# A three-helix minibinder against a Bacteroides cAMP-binding protein

Target, a cAMP-binding protein from Bacteroides reticulotermitis, or possibly one domain of it: MDTFNRFMRREEYDVLCAFIKEHGILKEYKKEAYFIAMGAHACKLGIVLKGCFRYYTYDAEGRNSTITYGFVGDVVSSYSCMMMNCPSVVCIDALDDSEVIEITYSQLMELYQEYPQLRAVIAEVLLLQRWKENIEIKSGSLHGRYQSLKERCPRIEQLISQKEIASFLGITPEYFSNLRKKLTLEEAKDIS

Starting binder, 63 residues: SEEELEKIIKLAFKLYLAIEKYQDNPTDENEEEVDRLREELYAKLENANLNDVFRYQERYLQR

In silico complex, binder last:
Amino acid sequence: MDTFNRFMRREEYDVLCAFIKEHGILKEYKKEAYFIAMGAHACKLGIVLKGCFRYYTYDAEGRNSTITYGFVGDVVSSYSCMMMNCPSVVCIDALDDSEVIEITYSQLMELYQEYPQLRAVIAEVLLLQRWKENIEIKSGSLHGRYQSLKERCPRIEQLISQKEIASFLGITPEYFSNLRKKLTLEEAKDIS
Amino acid sequence: SEEELEKIIKLAFKLYLAIEKYQDNPTDENEEEVDRLREELYAKLENANLNDVFRYQERYLQR
Repeated sequence: MDTFNRFMRREEYDVLCAFIKEHGILKEYKKEAYFIAMGAHACKLGIVLKGCFRYYTYDAEGRNSTITYGFVGDVVSSYSCMMMNCPSVVCIDALDDSEVIEITYSQLMELYQEYPQLRAVIAEVLLLQRWKENIEIKSGSLHGRYQSLKERCPRIEQLISQKEIASFLGITPEYFSNLRKKLTLEEAKDIS
Repeated sequence: SEEELEKIIKLAFKLYLAIEKYQDNPTDENEEEVDRLREELYAKLENANLNDVFRYQERYLQR
């Protein structure tokens, strides 16, 4: 199993996965089922075994705004809200029939007691990922954000519609189609 | 304190840049810098209130 995040080292990921597999419970999610609804208290976290999940919120006009995805091998969680003991500020739902092995907050605290370094490792990963996202947004690089998504999931366009990818990037489907065409032409020039 | 929280956030940024540099040019010196920064960050995170860290990062980045 390849790492889903270039910031998490394989050894620490394997410890987390082993713990979740040993102590967790397999849960099945039908398409559109919530892992966590907005406003619910997050008290669990899991590893995606099958399918994929979408993180989204509502803007000021009540429209859905996709934040990110959880693919096979990713940790799925409203982690910051769970740790802050506040209602989730996001919805996480299944985009396809999905399977997750889940542990509770209490079980995660038990893991941190047994393997305290992992608490710092997970915090590091989240801090680094948040910095990367901030840089990509401020740089205005749709190319960089699209490539980051493809690195996480090379088959993204087979699993998620172009409309959903465009929503993630904050652009229209038409603009996304043009972006893909432009990038393909630029790659051809660099090769030639 | 907010001073310590800011040190953590900035250290995480330095680590991010060091990782990028190592991935672009994987020398022993670049790997050692990543390892050094990671150990420093772990030491600070070990005793930190992670709620405060994550909350502070969000405030900092919204500027």

The site was largely helical. It ran along the target from Q117 to I135, with helical M83 and M84 nearby and the loop residues R6, F7 and R9 alongside. It offered both nonpolar side chains, such as L127 and W131, and charged ones, such as E124 and R130, and all three binder helices touched it.

All structures and binding outcomes here came from computational prediction, and none was measured experimentally. Each variant was built on the best design so far, called the reference, and compared with it. Changes always refer to binder residues.

## The target surface from E124 to I135

The first variant combined A12->E in helix 1 with E58->S in helix 3, and computed binding went down sharply. Binder A12 had rested against target L127, while binder E58 had formed a salt bridge with target R130. The variant could not be docked with confidence, so its contacts were unknown. A charge beside a leucine and the removal of an ion pair were both plausible costs, but could not be separated. The starting design remained the reference.

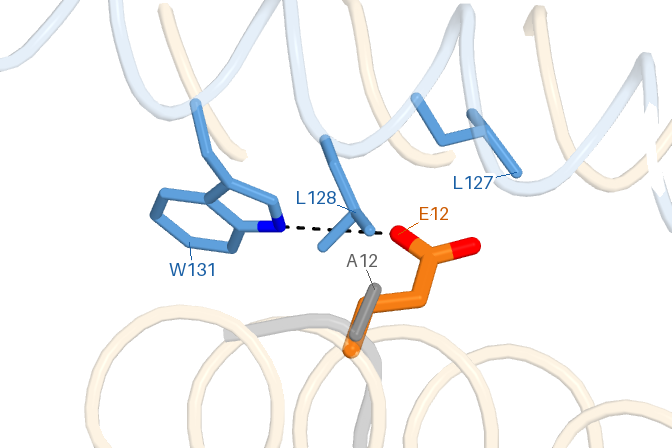
Binder change A12->E near target L127, L128 and W131, with the old side chain in gray, the new one in orange and target residues in blue. Each close-up shows one of several predicted models, with close polar atoms joined by dashes; the discussion ignores those that don't recur across predictions.

Q57->L, in helix 3, left predicted binding about the same. The glutamine had hydrogen-bonded to the backbone of target L127 and lain against L127 and R130. Leucine, which has no polar side-chain group, instead touched target R130 and W131. The new nonpolar contact may have offset the missing bond, and the change was not kept.

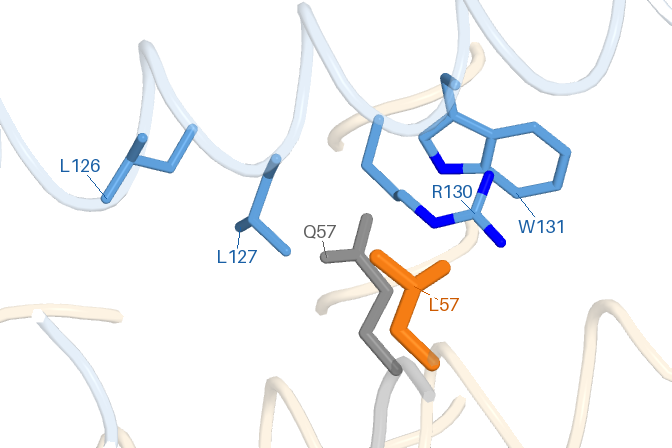
Binder change Q57->L with target L126, L127, R130 and W131.

Together, F13->L and D24->E were predicted to improve binding. In helix 1, binder F13 had reached target W131 and I135, whereas the smaller leucine met only W131. Neither acid at binder position 24 made a lasting contact with the target, and binder Y42 lost its hydrogen bond and packing with target E124. The contacts did not explain the gain, and neither change could be credited alone. This variant became the reference.

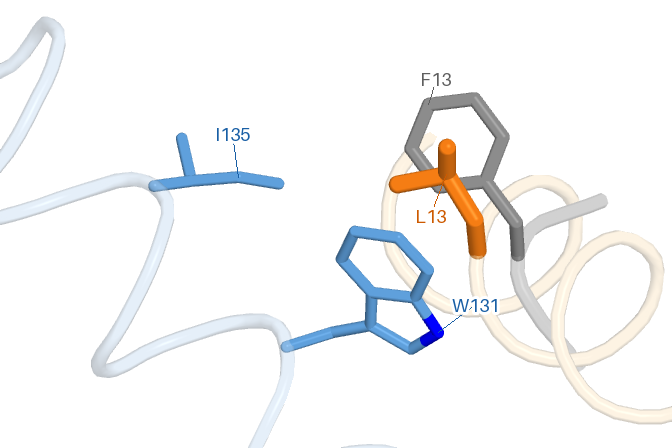
Binder change F13->L with target W131 and I135.

Computed binding went up with L15->A, also in helix 1. The leucine had pressed against target E124 and L128, while alanine only grazed L128. Contacts appeared elsewhere, however: binder I19 reached target L128, binder R38 hydrogen-bonded to the backbone of target F7, and binder E39 paired with target R9. Removing bulk may have let the neighboring residues settle more closely against the site. The new reference carried F13->L, D24->E and L15->A.

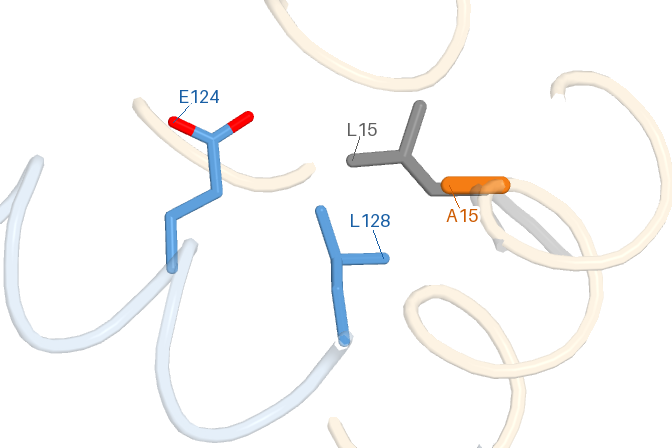
Binder change L15->A with target E124 and L128.

## Helix 2 beside target R9 and E124

R38->V was predicted to impair binding severely. Although binder R38 lay near the like charge of target R9, it formed a salt bridge with target E124 and the hydrogen bond to the F7 backbone. A short, nonpolar valine could supply neither, and no reliable binding mode emerged. The arginine's polar links evidently outweighed any repulsion, so it stayed.

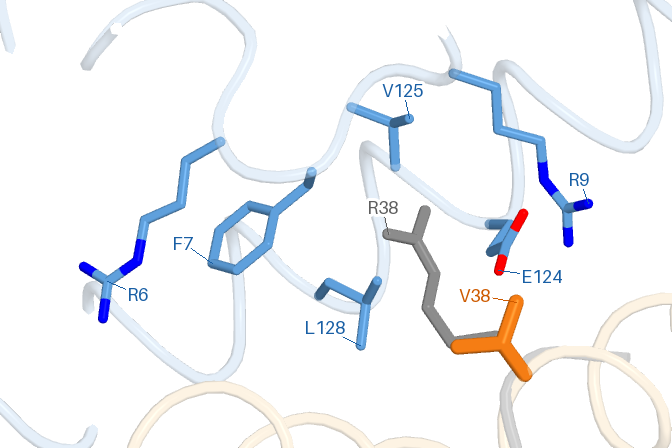
Binder change R38->V, with the variant overlaid on the reference pose, among target R6, F7, R9, E124, V125 and L128.

With Y42->S, computed binding went down. The tyrosine ring had covered target Q117, A120 and V121, whereas serine formed hydrogen bonds to target R9 and E124. Binder L45 gained contact with target A120, but binder I19 lost target L128. The new bonds, which would compete with water, apparently did not replace the ring's packing. The change was discarded.

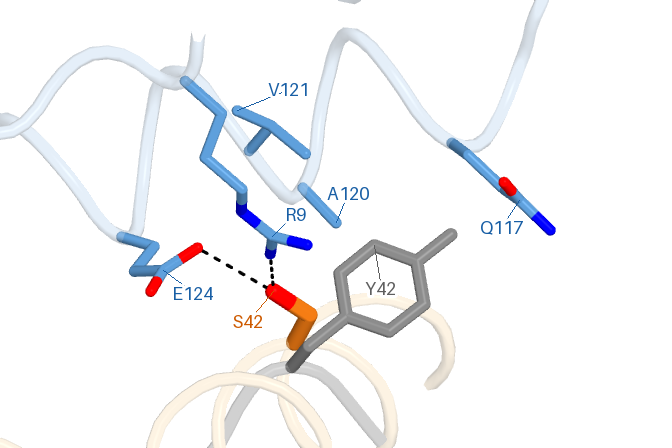
Binder change Y42->S with target R9, Q117, A120, V121 and E124.

Y42->F made little difference to predicted binding. Phenylalanine covered the same target residues, Q117, A120 and V121. Set beside the serine result, this suggested that the ring mattered and its hydroxyl was dispensable. The reference retained tyrosine.

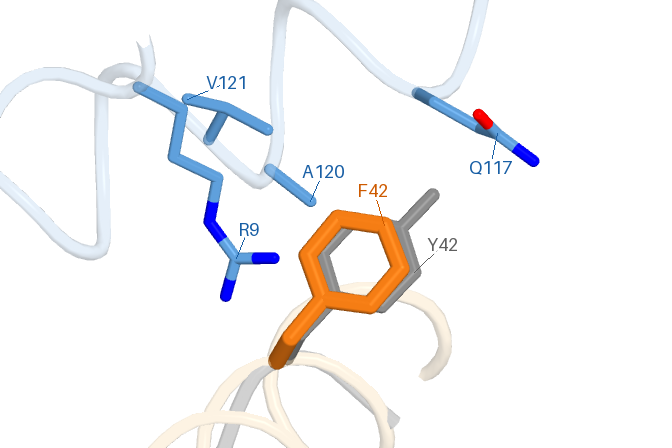
Binder change Y42->F with target R9, Q117, A120 and V121.

## Target L127 and the margins of the site

V53->E, in helix 3, sent computed binding far down. Binder V53 had sat against target L127, and the glutamate variant had no dependable placement on the target. A likely reason was the cost of stripping water from a carboxylate beside a leucine that could not pair with it. Valine was retained.

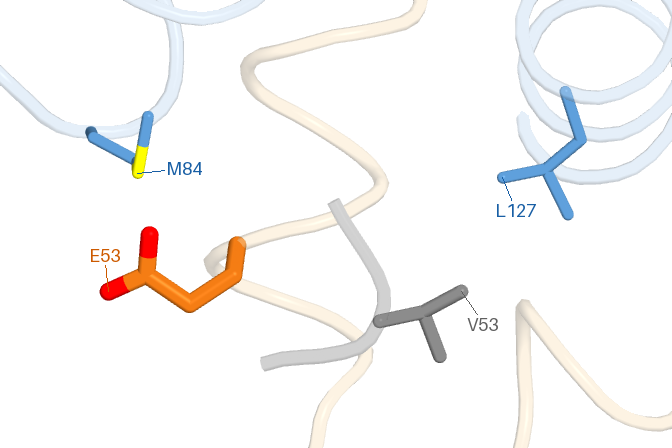
Binder change V53->E, with the variant overlaid on the reference pose, near target M84 and L127.

After E46->L, in helix 2, computed binding held roughly steady. The glutamate had only brushed target A120, while leucine lay against both A120 and Q117. This added contact, perhaps too peripheral to matter, brought no clear benefit and was not carried forward.

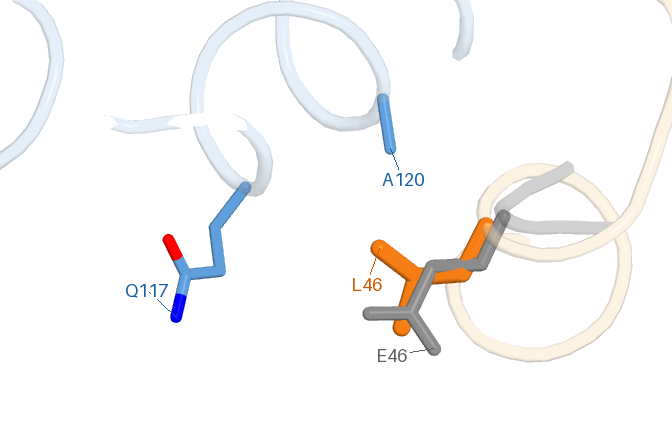
Binder change E46->L with target Q117 and A120.

Q57->L, now made on the reference with three changes, was predicted to impair binding. As before, the hydrogen bond to the backbone of target L127 gave way to leucine contacts with target R130 and W131. The local contacts did not explain why a once-neutral exchange now carried a cost, which showed that a result on one background need not transfer to another. Glutamine stayed.

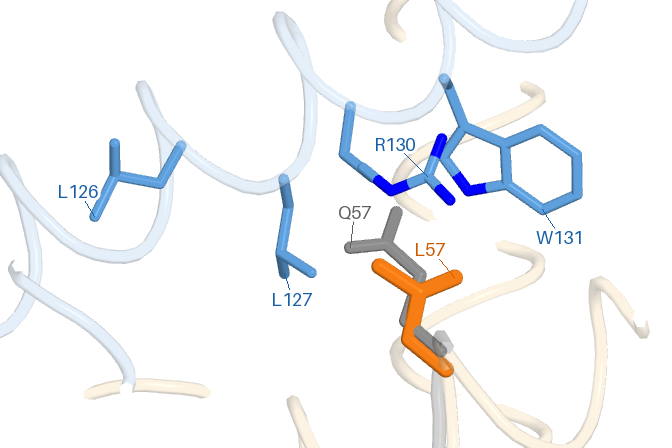
Binder change Q57->L with target L126, L127, R130 and W131.

Computed binding went down when Y16->W and L17->F were made together in helix 1. Tryptophan met the same target residues as tyrosine, F7, K132 and I135, and phenylalanine at position 17 skimmed target I135 just as leucine had. The larger rings thus found no new partners, though the contacts revealed neither the cause of the loss nor the change responsible. Both were dropped.

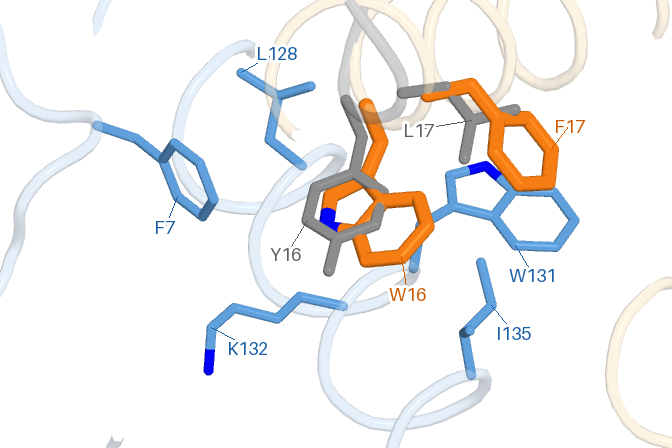
Binder changes Y16->W and L17->F with target F7, L128, W131, K132 and I135.

E39->D, in helix 2, had no clear effect on predicted binding. The shorter aspartate preserved the salt bridge with target R9, perhaps because the flexible arginine could accommodate either length. The reference kept glutamate.

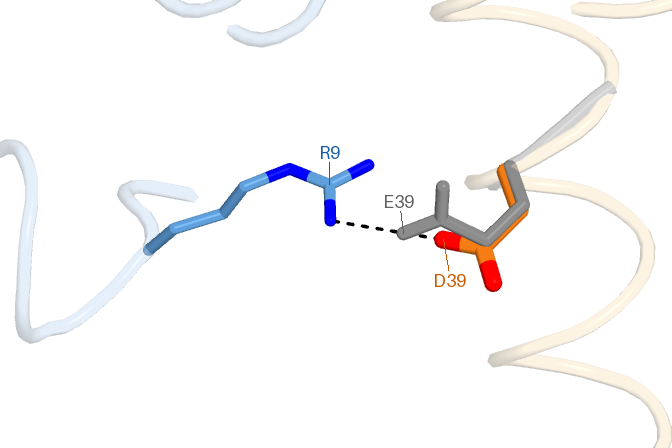
Binder change E39->D with target R9.

## Packing along the target helix from A120 to W131

The pair A12->I and V53->A was predicted to impair binding greatly. Both original binder residues had touched target L127, one from helix 1 and the other from helix 3, and the variant's position on the target was uncertain. Isoleucine may have crowded one side, or alanine may have left a gap on the other. Keeping both positions nonpolar was not enough, and the pair was rejected.

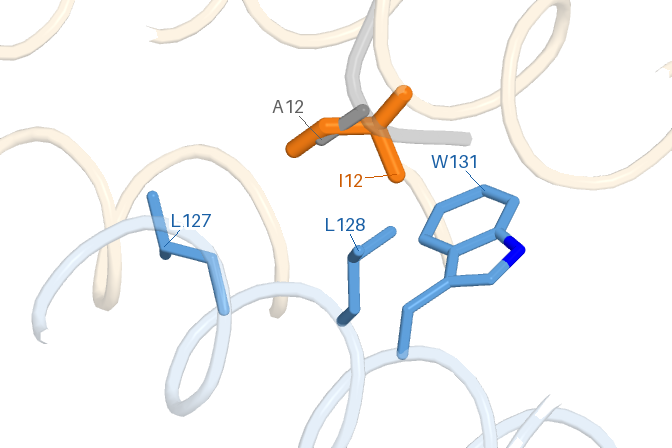
Binder change A12->I with target L127, L128 and W131.

I8->G with A12->H likewise drove computed binding steeply down. Binder I8 had been in only slight contact with target L127, next to the firmer contact of binder A12, and no trustworthy complex was obtained. Glycine tends to destabilize a helix, and histidine needs much more room than alanine. Every enlargement of position 12 had accompanied a large predicted loss, but always alongside another change, so a need for alanine remained an inference. The reference stood.

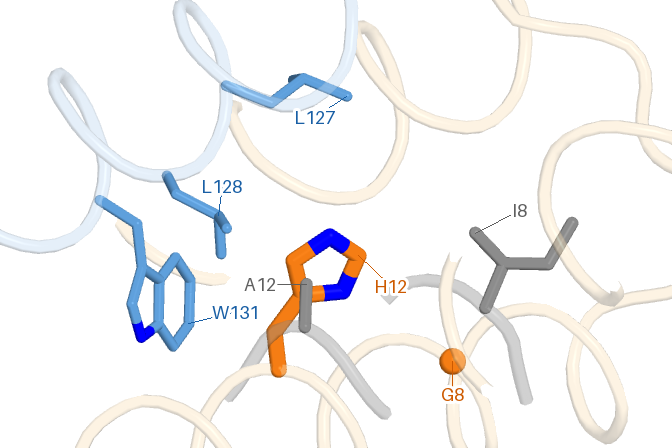
Binder changes A12->H and I8->G with target L127, L128 and W131.

Y42->H and E46->F, both in helix 2, together left computed binding essentially level. Histidine kept the tyrosine's contacts with target Q117 and A120 but missed V121. Phenylalanine extended over target P116, Q117 and A120, where glutamate had hardly made contact. Both changes may have been harmless, or one may have compensated for the other. Neither was adopted.

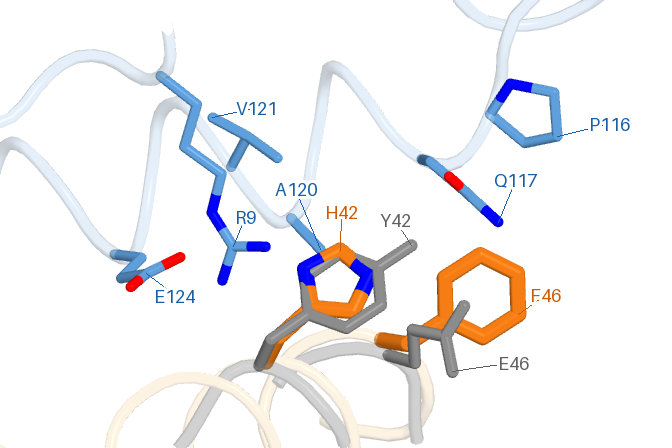
Binder changes Y42->H and E46->F with target R9, P116, Q117, A120, V121 and E124.

L13->V was predicted to impair binding by a wide margin. Valine still touched target W131, but the backbone hydrogen bond between binder I9 and W131 disappeared, as did the contact of binder I19 with target L128. Being shorter, branched near the backbone and less suited to a helix, valine may have altered how helix 1 sat on the target. Leucine remained.

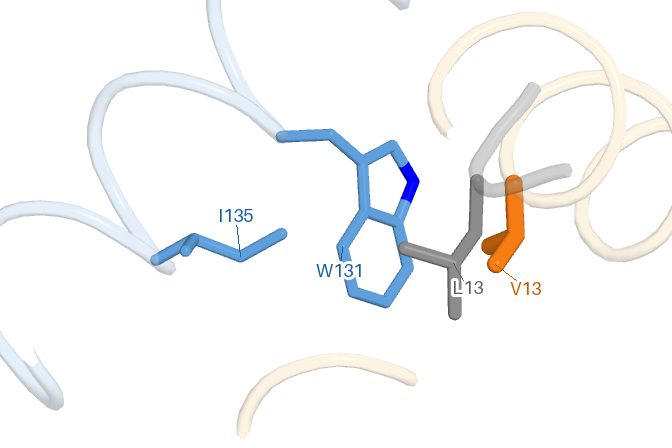
Binder change L13->V with target W131 and I135.

With L45->Y, in helix 2, computed binding dropped a long way. The leucine had nestled against target A123, E124 and L127. Tyrosine kept these partners, added target A120, and made hydrogen bonds to the A120 and E124 backbone and the E124 side chain, while binder I19 lost target L128. The larger ring may have wedged the surfaces apart despite its extra contacts. It was not kept.

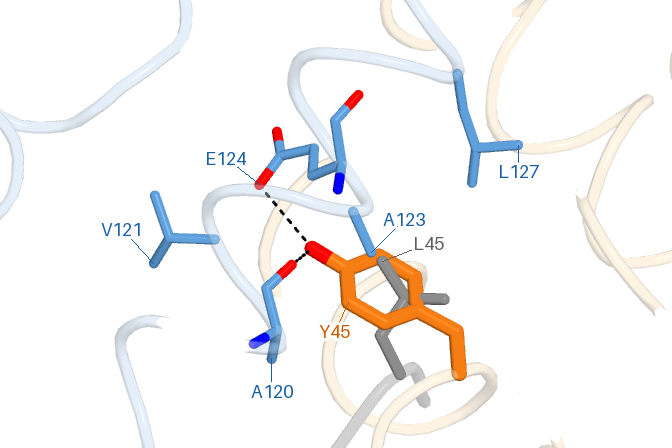
Binder change L45->Y with target A120, V121, A123, E124 and L127.

## The whole interface

The best design was the reference carrying F13->L, L15->A and D24->E. It was predicted to bind far better than the starting binder, with a confidently modelled interface.

Final binder: SEEELEKIIKLALKAYLAIEKYQENPTDENEEEVDRLREELYAKLENANLNDVFRYQERYLQR

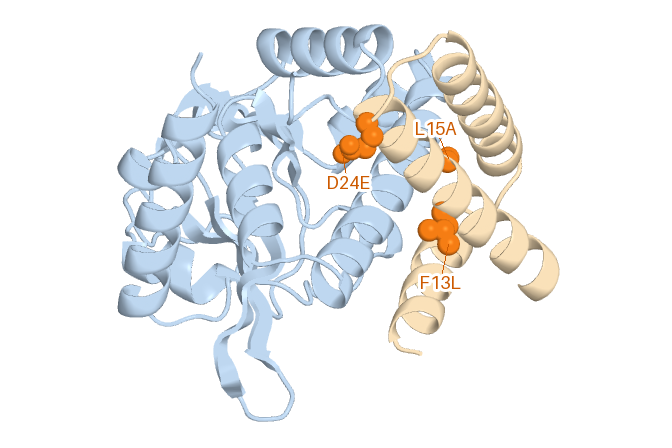
The final complex, with the target in pale blue, the binder in pale orange and the side chains that differ from the start as orange spheres.

The predictions favored a closely fitted nonpolar center, with binder A12, L45, V53 and F54 around target L127 and binder L13 against target W131. They disfavored a charge at position 53, tyrosine at 45 and valine at 13, and, less certainly, anything larger than alanine at 12. At position 15, alanine was preferred to leucine. Binder position 42 was well served by an aromatic ring over target Q117, A120 and V121, whereas serine fell short.

Around that center, the predictions favored binder R38 linking target E124 to the F7 backbone and, on the final background, binder Q57 bonding to the backbone of target L127. Either acid at binder position 39 could pair with target R9, and the salt bridge from binder E58 to target R130 persisted, though it was never tested alone. Nonpolar additions at binder position 46 offered no clear gain, and larger rings at 16 and 17 were disfavored as a pair. Overall, the predictions favored side chains sized to the available space, with charged and polar groups placed where the target had a partner for them.